# Exploring a minibinder's interface with a DUF1579 protein

The target is a bacterial DUF1579 domain-containing protein.

Target sequence: MKYLTILVLILLTSIAYSAEESIQTPPCSGEEYNQFDFWVGEWEVFNPEGQKVGENKVEKILGGCSVQENWVGESGNIGHSFNIYDRTTASWHQTWVDNSGTLLKLNGALSHRSMILQGVTKGPKGPVLNQITWTPKEDGTVKQLWEVSVNKGGTWVTVFDGTYKKKQIEGE

Starting binder sequence: MSREGIEGFLKFLEDFADDVDDPEEKKRLRDFAADARELLDRMPLGDVTVDTLKKIFLRFAEKTHNPQAAALRFLAFLEKLQ

Predicted starting complex, target first:
Amino acid sequence: MKYLTILVLILLTSIAYSAEESIQTPPCSGEEYNQFDFWVGEWEVFNPEGQKVGENKVEKILGGCSVQENWVGESGNIGHSFNIYDRTTASWHQTWVDNSGTLLKLNGALSHRSMILQGVTKGPKGPVLNQITWTPKEDGTVKQLWEVSVNKGGTWVTVFDGTYKKKQIEGE
Amino acid sequence: MSREGIEGFLKFLEDFADDVDDPEEKKRLRDFAADARELLDRMPLGDVTVDTLKKIFLRFAEKTHNPQAAALRFLAFLEKLQ
């Protein structure tokens, strides 16, 4: 009787103690996963002449593990990208796809204040180095510069130069 | 810049536009190429630089669904200028 009562109390306390859930750190909670957060938002995008060239909805997805881009250009070009900090390489990756059938695969890292991603595509005369740079500005805008080189970064040609401005919400 | 260089650039714009399948994109690019020709025809040859052409190209690239393909053909043109 006495030992059975003690055993039952020990079992009950052990069960209650086991029912305490362990708090796990959420996946993708490291500071590295937030390095592209400055690009998250709903944006209107302008060229250097102040003309609107498109809109971009950039979302933090998959519980903070990824950043998804949803581009709609004024010219009718539409594209998406998925961006992730790849912990196996300690670097960022982007895959871009669009309605012209372009596939672009980029890797890189935050450098000072800018995210710099690079990838090689096949051109008619050999490899083409692509570089895209995102630079957050103190006024809350983001500059995006896409450049290409056919001589391994010796010289560059700009393909896209846009300034991201937060989209004004209708009725505000 | 030489007249041959400017004509090579304008031909690049026109040829890229002609290769586009989408009718609205093709018209937009052809209209841009026509405007670029009018602009460059009015400029003294000495005022047209490679930087001039790069700026015009960037506006052209904004008008296509495939700016990467446009950039590769522009780079091929720039190589021929050297």
């Amino acid at each position: 009787m006495k030992y059975l009562t003690i055993l039952v109390l020990i079992l009950l306390t052990s069960i209650a103690y086991s029912a305490e859930e362990s708090i796990q750190t959420p996946p993708c909670s490291g500071e590295e996963y937030n390095q592209f957060d400055f690009w998250v938002g709903e944006w209107e995008v302008f060229n250097p002449e102040g003309q609107k060239v498109g809109e971009n909805k950039v979302e933090k997805i998959l519980g903070g593990c990824s950043v998804q881009e949803n581009w709609v250009g004024e010219s009718g070009n539409i594209g998406h990208s998925f961006n992730i900090y790849d912990r196996t390489t300690a670097s960022w990756h982007q895959t871009w796809v669009d309605n012209s059938g372009t596939l672009l695969k980029l890797n890189g890292a935050l450098s000072h204040r800018s995210m710099i991603l690079q990838g090689v595509t096949k051109g008619p005369k050999g490899p083409v180095l692509n570089q895209i740079t995102w630079t957050p500005k103190e006024d809350g805008t983001v500059k995006q510069l896409w450049e290409v080189s056919v001589n391994k970064g010796g010289t560059w040609v700009t393909v896209f130069d846009g300034t991201y401005k937060k989209k004004q919400i209708e009725g505000e | 810049m030489s007249r041959e260089g400017i004509e090579g650039f304008l031909k690049f714009l026109e040829d890229f536009a002609d290769d586009v399948d989408d009718p609205e994109e093709k018209k937009r690019l052809r209209d841009f190429a026509a405007d670029a020709r009018e602009l460059l025809d009015r400029m003294p040859l000495g005022d047209v630089t490679v930087d001039t052409l790069k700026k015009i190209f960037l506006r052209f690239a904004e008008k296509t669904h495939n700016p990467q393909a446009a950039a590769l053909r522009f780079l091929a043109f720039l190589e021929k200028l050297q």

All structures and binding outcomes here are computed predictions, not measurements.

## Helices 3 and 4 and their connecting loop

Problem: The binder's Lys54 grazes target Trp156 and Val157, and its Leu78 grazes Val157. What is the likely effect of Lys54 to Val with Leu78 to Ile, relative to the parent (the best design so far)?

Solution: A large predicted loss in binding, with no reliable pose, so the parent stays. Such faint contacts explain little, though both new residues are β-branched and may suit their helices poorly.

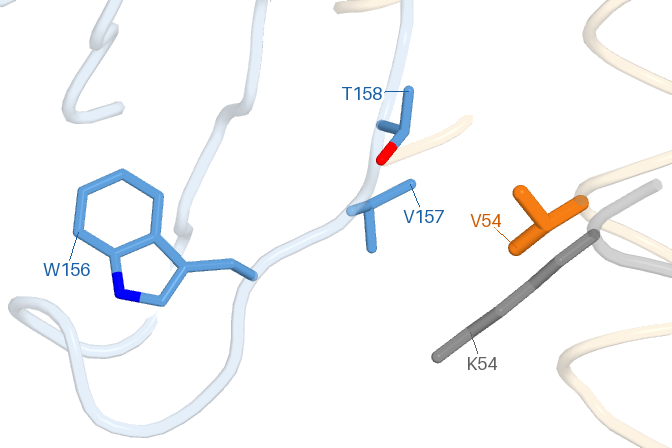
Lys54 to Val near target Trp156 and Val157, with the old side chain gray, the new one orange and target residues blue. In every panel, a dashed line is a polar contact in that particular model; the description keeps to bonds found in a majority of the models.

Problem: The binder's loop residue Asn66 rests on target Ser100, and its Leu72 on Val128. Which way does predicted affinity move with Asn66 to Ser and Leu72 to Asn?

Solution: Upward, and this variant becomes the parent. Ser66 only brushes Ser100, while Asn72 meets target Pro124. The binder's His65 gains a backbone hydrogen bond to target Asn77, and its Pro67 reaches Trp146. The pair may let the binder settle more closely.

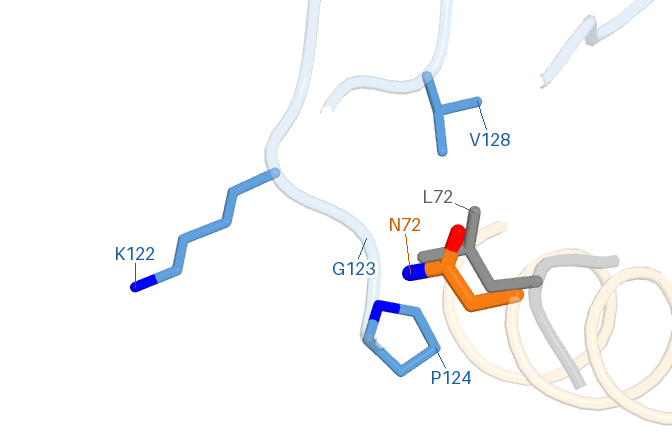
Leu72 to Asn near target Pro124 and Val128.

## Helix 3 and the target's strands

Problem: The binder's Phe57 lies against target Val157, and its Lys63 skims Ser75. Would Phe57 to Glu with Lys63 to Pro tighten or loosen the modelled grip?

Solution: Loosen it greatly, leaving no dependable pose. A charge beside valine and a proline disrupting the helix are both plausible causes.

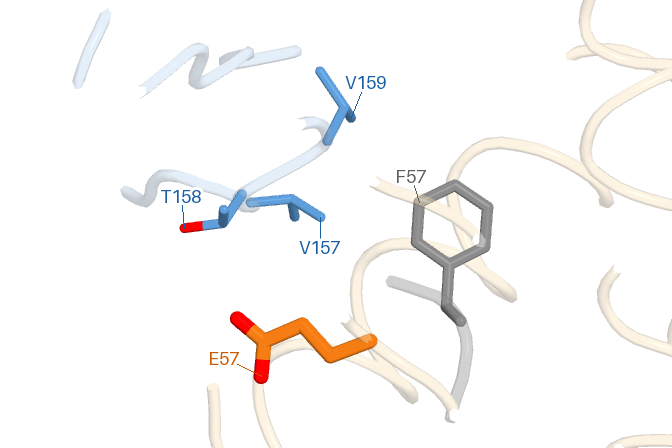
Phe57 to Glu near target Val157 and Val159.

Problem: The binder's Ala61 and Glu79 lightly touch target Val159 and Lys125, respectively. Does a variant with Ala61 to Lys and Glu79 to Ile lose or gain predicted affinity?

Solution: It loses heavily, and its placement is uncertain. Lysine may crowd the nonpolar Val159, while isoleucine gives up a charge complementary to Lys125.

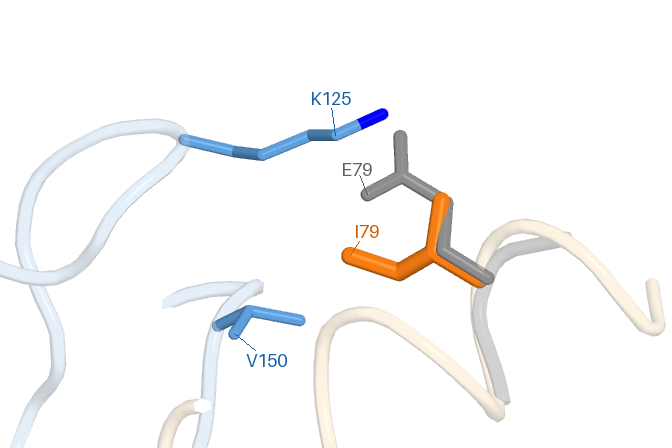
Glu79 to Ile, overlaid on the parent's pose, near target Lys125 and Val150.

Problem: The binder's Glu62 hydrogen-bonds to target Asn47 and contacts Val53, while its Asn72 rests on Pro124. What should we expect from Glu62 to Thr with Asn72 to Met?

Solution: A steep predicted loss, without a convincing pose. Threonine may be too short to reach Asn47, though the methionine could also contribute.

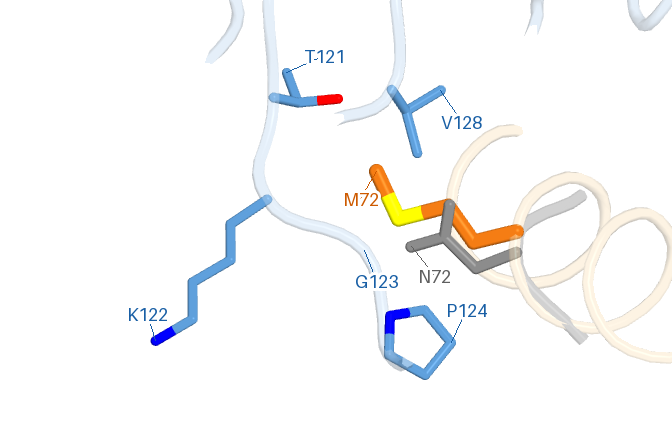
Asn72 to Met near target Pro124 and Val128.

Problem: The binder's Phe57 covers target Val157, and its Glu62 bonds to Asn47. Where does computed affinity go with Phe57 to Ala and Glu62 to Asp?

Solution: Sharply downward, with no trustworthy pose. Alanine removes the ring, and aspartate keeps the charge but shortens its reach, so both contacts may suffer.

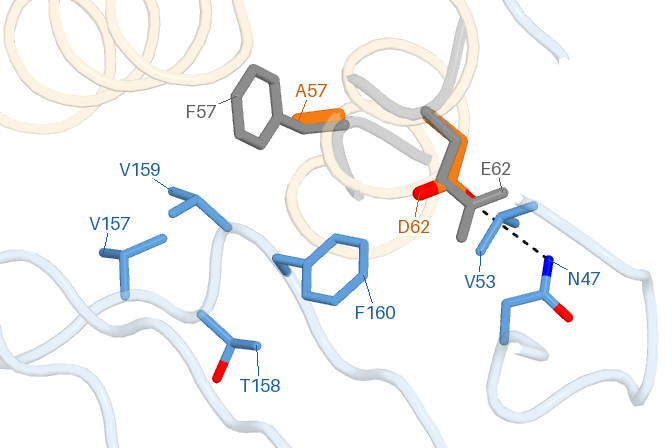
Glu62 to Asp and Phe57 to Ala near target Asn47, Val53 and Val157.

Problem: The binder's Glu62 meets target Asn47 and Val53, and its Asn72 meets Pro124. Would Glu62 to Tyr with Asn72 to Gln strengthen or weaken predicted binding?

Solution: Weaken it greatly. Tyr62 keeps those neighbors, adds target Phe160 and hydrogen-bonds to the Asp161 backbone. Gln72 shifts to target Gly123 and Val128 and bonds to the Gly126 backbone. However, the Asn47 hydrogen bond disappears, as do the binder's His65 bond to Asn77 and Ala71 contact with Val159. These losses may outweigh the additions.

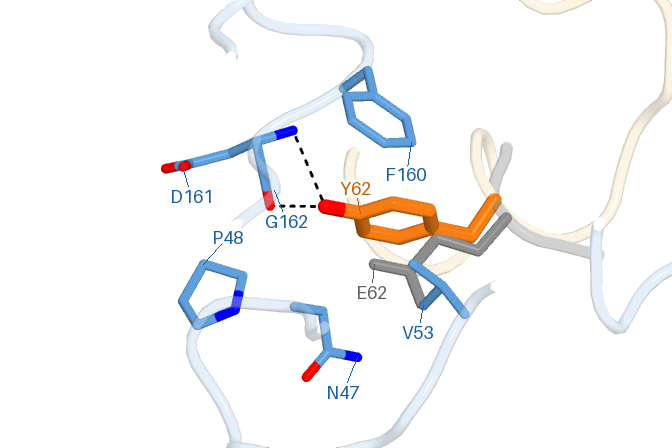
Glu62 to Tyr near target Asn47, Val53, Phe160 and Asp161.

## Helix 4 and its surroundings

Problem: The binder's Lys54 skims target Trp156 and Val157, and its Pro67 sits against Trp146. Is affinity expected to rise or fall with Lys54 to Trp and Pro67 to Tyr?

Solution: It is expected to fall a long way, and no clear pose emerges. The rings may not fit, and proline may be needed to shape the start of helix 4.

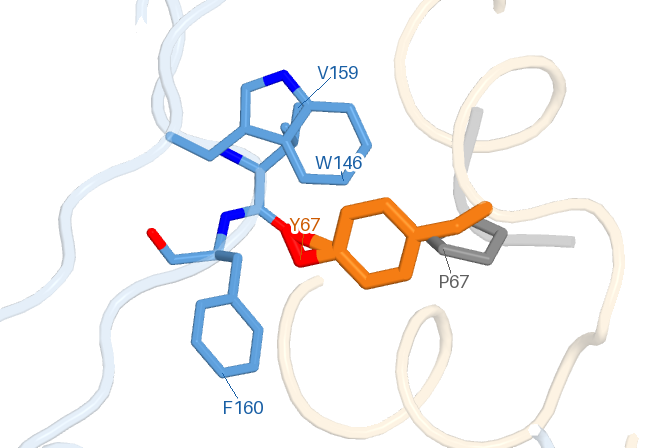
Pro67 to Tyr near target Trp146 and Val159.

Problem: The binder's Leu75 nestles among target Val128, Val148, Val150 and Val157, and its Glu79 brushes Lys125. What is the likely effect of Leu75 to Phe with Glu79 to Asp?

Solution: A large predicted loss, even though Asp79 forms a salt bridge with Lys125. Phe75 trades Val128 for target Ser149, and the binder's Ala71 leaves Val159. The ring may fit this valine cluster less well than leucine.

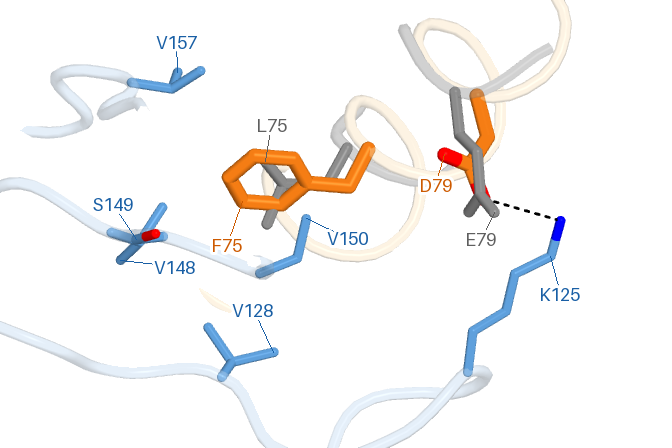
Leu75 to Phe and Glu79 to Asp near target Lys125, Val128, Val148, Val150 and Val157.

## The connecting loop and the flanking helices

Problem: The binder's Ala61 grazes target Val159, and its Ser66 grazes Ser100. Which way does predicted affinity move with Ala61 to Leu and Ser66 to Gln?

Solution: Far downward, with no settled pose. Both leucine and lysine at position 61 accompany losses, suggesting limited room, although neither is tested alone.

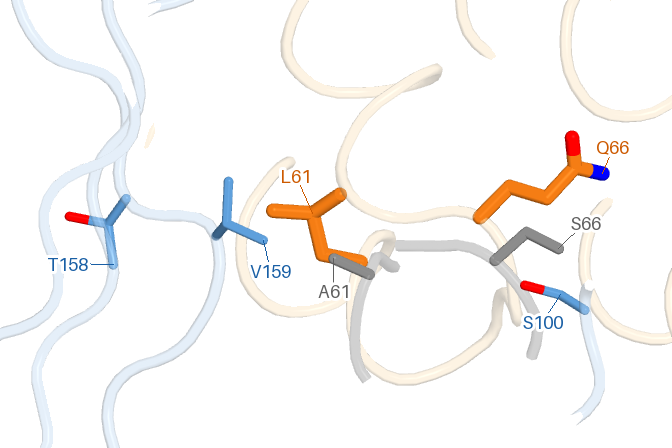
Ala61 to Leu and Ser66 to Gln near target Val159 and Ser100.

Problem: The binder's His65 touches target Gly76 and hydrogen-bonds with Ser75, Asn77 and Ser100. Its Gln68 contacts Thr102 and Trp146 and bonds to Thr121. Would His65 to Asp with Gln68 to Glu tighten or loosen the modelled grip?

Solution: Loosen it severely, leaving the pose unresolved. Pressing negative charges against these uncharged residues probably costs too much in lost hydration.

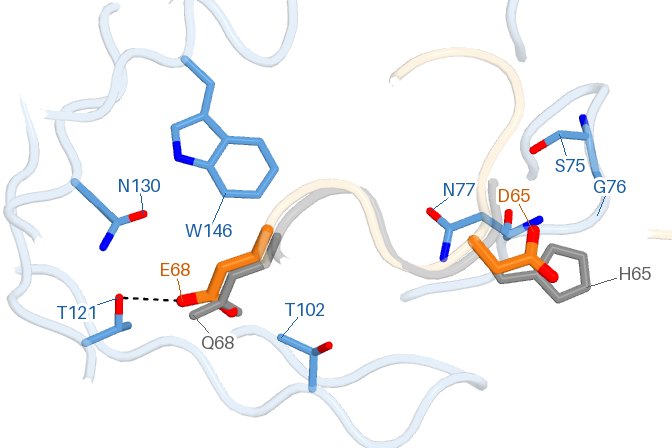
His65 to Asp and Gln68 to Glu near target Ser75, Asn77, Thr121 and Trp146.

Problem: The binder's Leu58 lies along target Thr158, Val159 and Phe160, and its Ala71 touches Val159. Does Leu58 to Met with Ala71 to Ser lose or gain predicted affinity?

Solution: Neither appreciably, so the parent stays. Met58 keeps Thr158 and exchanges the others for target Asp161, while Ser71 still touches Val159. Position 58 seems adaptable, and serine is probably small enough for 71.

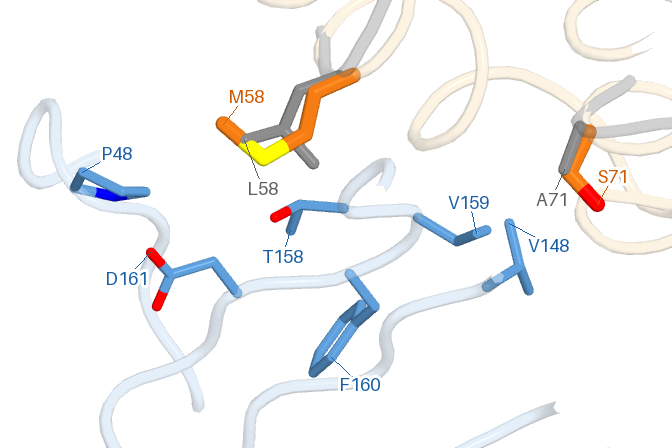
Leu58 to Met and Ala71 to Ser near target Thr158, Val159 and Asp161.

Problem: The binder's Gln68 contacts target Thr102 and Trp146 and bonds to Thr121, while its Ala76 has no lasting target contact. What should we expect from Gln68 to Leu with Ala76 to Glu?

Solution: A predicted gain, and both replacements carry forward. Leu68 gives up the hydrogen bond but sits against Thr121 and Trp146, and Glu76 reaches target Pro124 and Lys125. Nonpolar packing on tryptophan, an acid near lysine, or both may help.

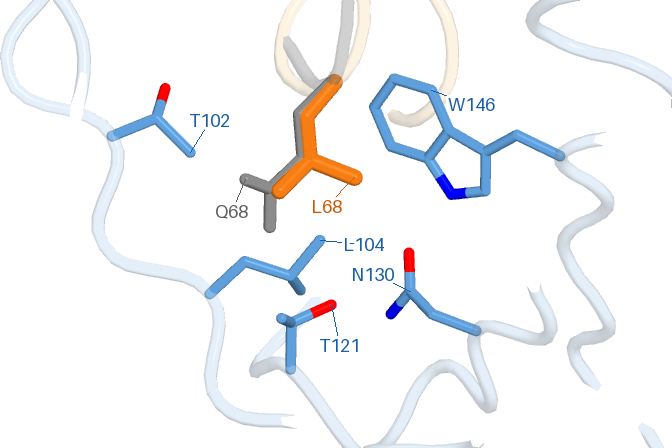
Gln68 to Leu near target Thr121 and Trp146.

Problem: The binder's Leu58 spans target Thr158 to Phe160. Its His65 touches Gly76 and bonds with Ser75, Asn77 and Ser100. Where does computed affinity go with Leu58 to Val and His65 to Ile?

Solution: Upward, making this the parent. Val58 retains Thr158 and Val159. Ile65 lies against target Gly76, Asn99 and Ser100, keeping the backbone bond to Asn77. The binder's Thr64 now bonds to target Ser75 and its Lys54 to the Trp156 backbone, and its Glu79 settles against Lys125, though its Arg59 loses a salt bridge to Glu49. A snugger overall fit may explain the gain.

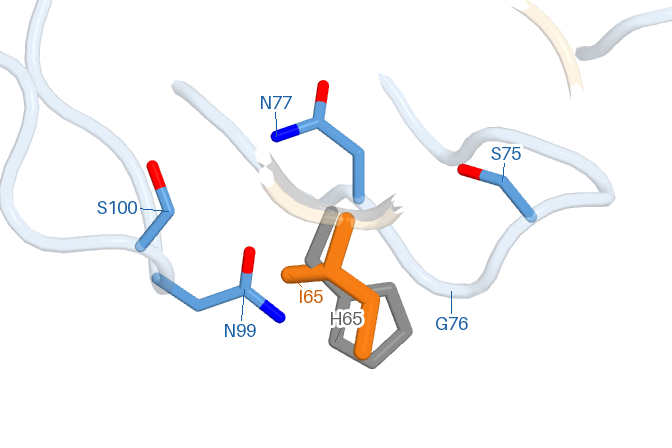
His65 to Ile near target Gly76, Asn77, Asn99 and Ser100.

Problem: The binder's Phe57 rests on target Val157, and its Ala71 on Val159. Would Phe57 to Leu with Ala71 to Thr strengthen or weaken predicted binding?

Solution: Weaken it greatly. Thr71 still meets Val159, but Leu57 scarcely reaches Val157. The binder's Lys54 loses its bond to Trp156, and its Pro67 leaves Trp146. Losing the ring or adding bulk at 71 may unseat the helices.

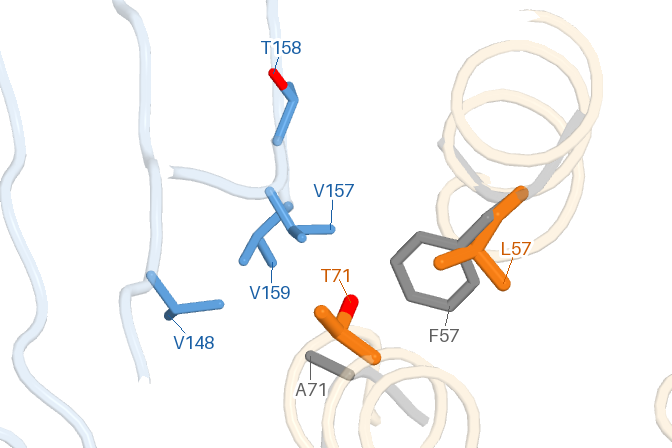
Ala71 to Thr and Phe57 to Leu near target Val157 and Val159.

## What the target wants from a binder

The best design carries Val58, Ile65, Ser66, Leu68, Asn72 and Glu76. It has a confidently modelled interface and is predicted to bind far better than the starting design.

Final binder sequence: MSREGIEGFLKFLEDFADDVDDPEEKKRLRDFAADARELLDRMPLGDVTVDTLKKIFVRFAEKTISPLAAANRFLEFLEKLQ

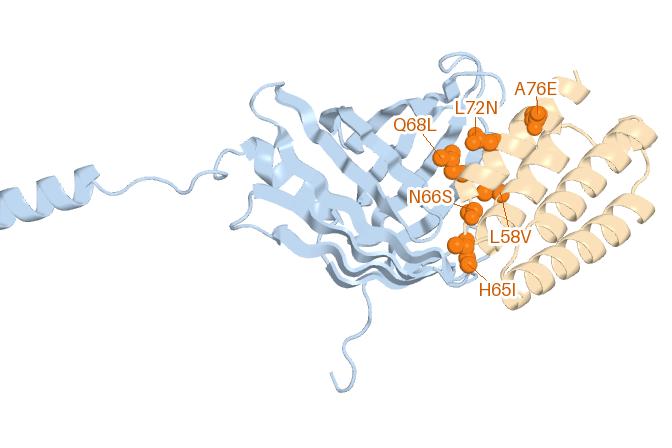
The final complex, with the target pale blue, the binder pale orange and side chains that differ from the start shown as orange spheres.

Because replacements come in pairs, individual preferences are inferred. The predictions favor nonpolar coverage of the target's strands: binder Phe57 on Val157, Val58 on Thr158 and Val159, Pro67 and Leu68 on Trp146, and Leu75 in the valine cluster. Small residues suit binder positions 61 and 71, beside target Val159.

Around this core, they favor binder Glu62 reaching target Asn47, an uncharged residue such as Ile65 in a loop that hydrogen-bonds to Ser75 and Asn77, and Asn72, Glu76 and Glu79 beside target Pro124 and Lys125.

They disfavor removing the ring at binder position 57, replacing Glu62, enlarging 61, placing rings at 67 or 75, and putting acids at 65 and 68. An extra hydrogen bond or salt bridge does not ensure a predicted gain when the surrounding fit is disturbed.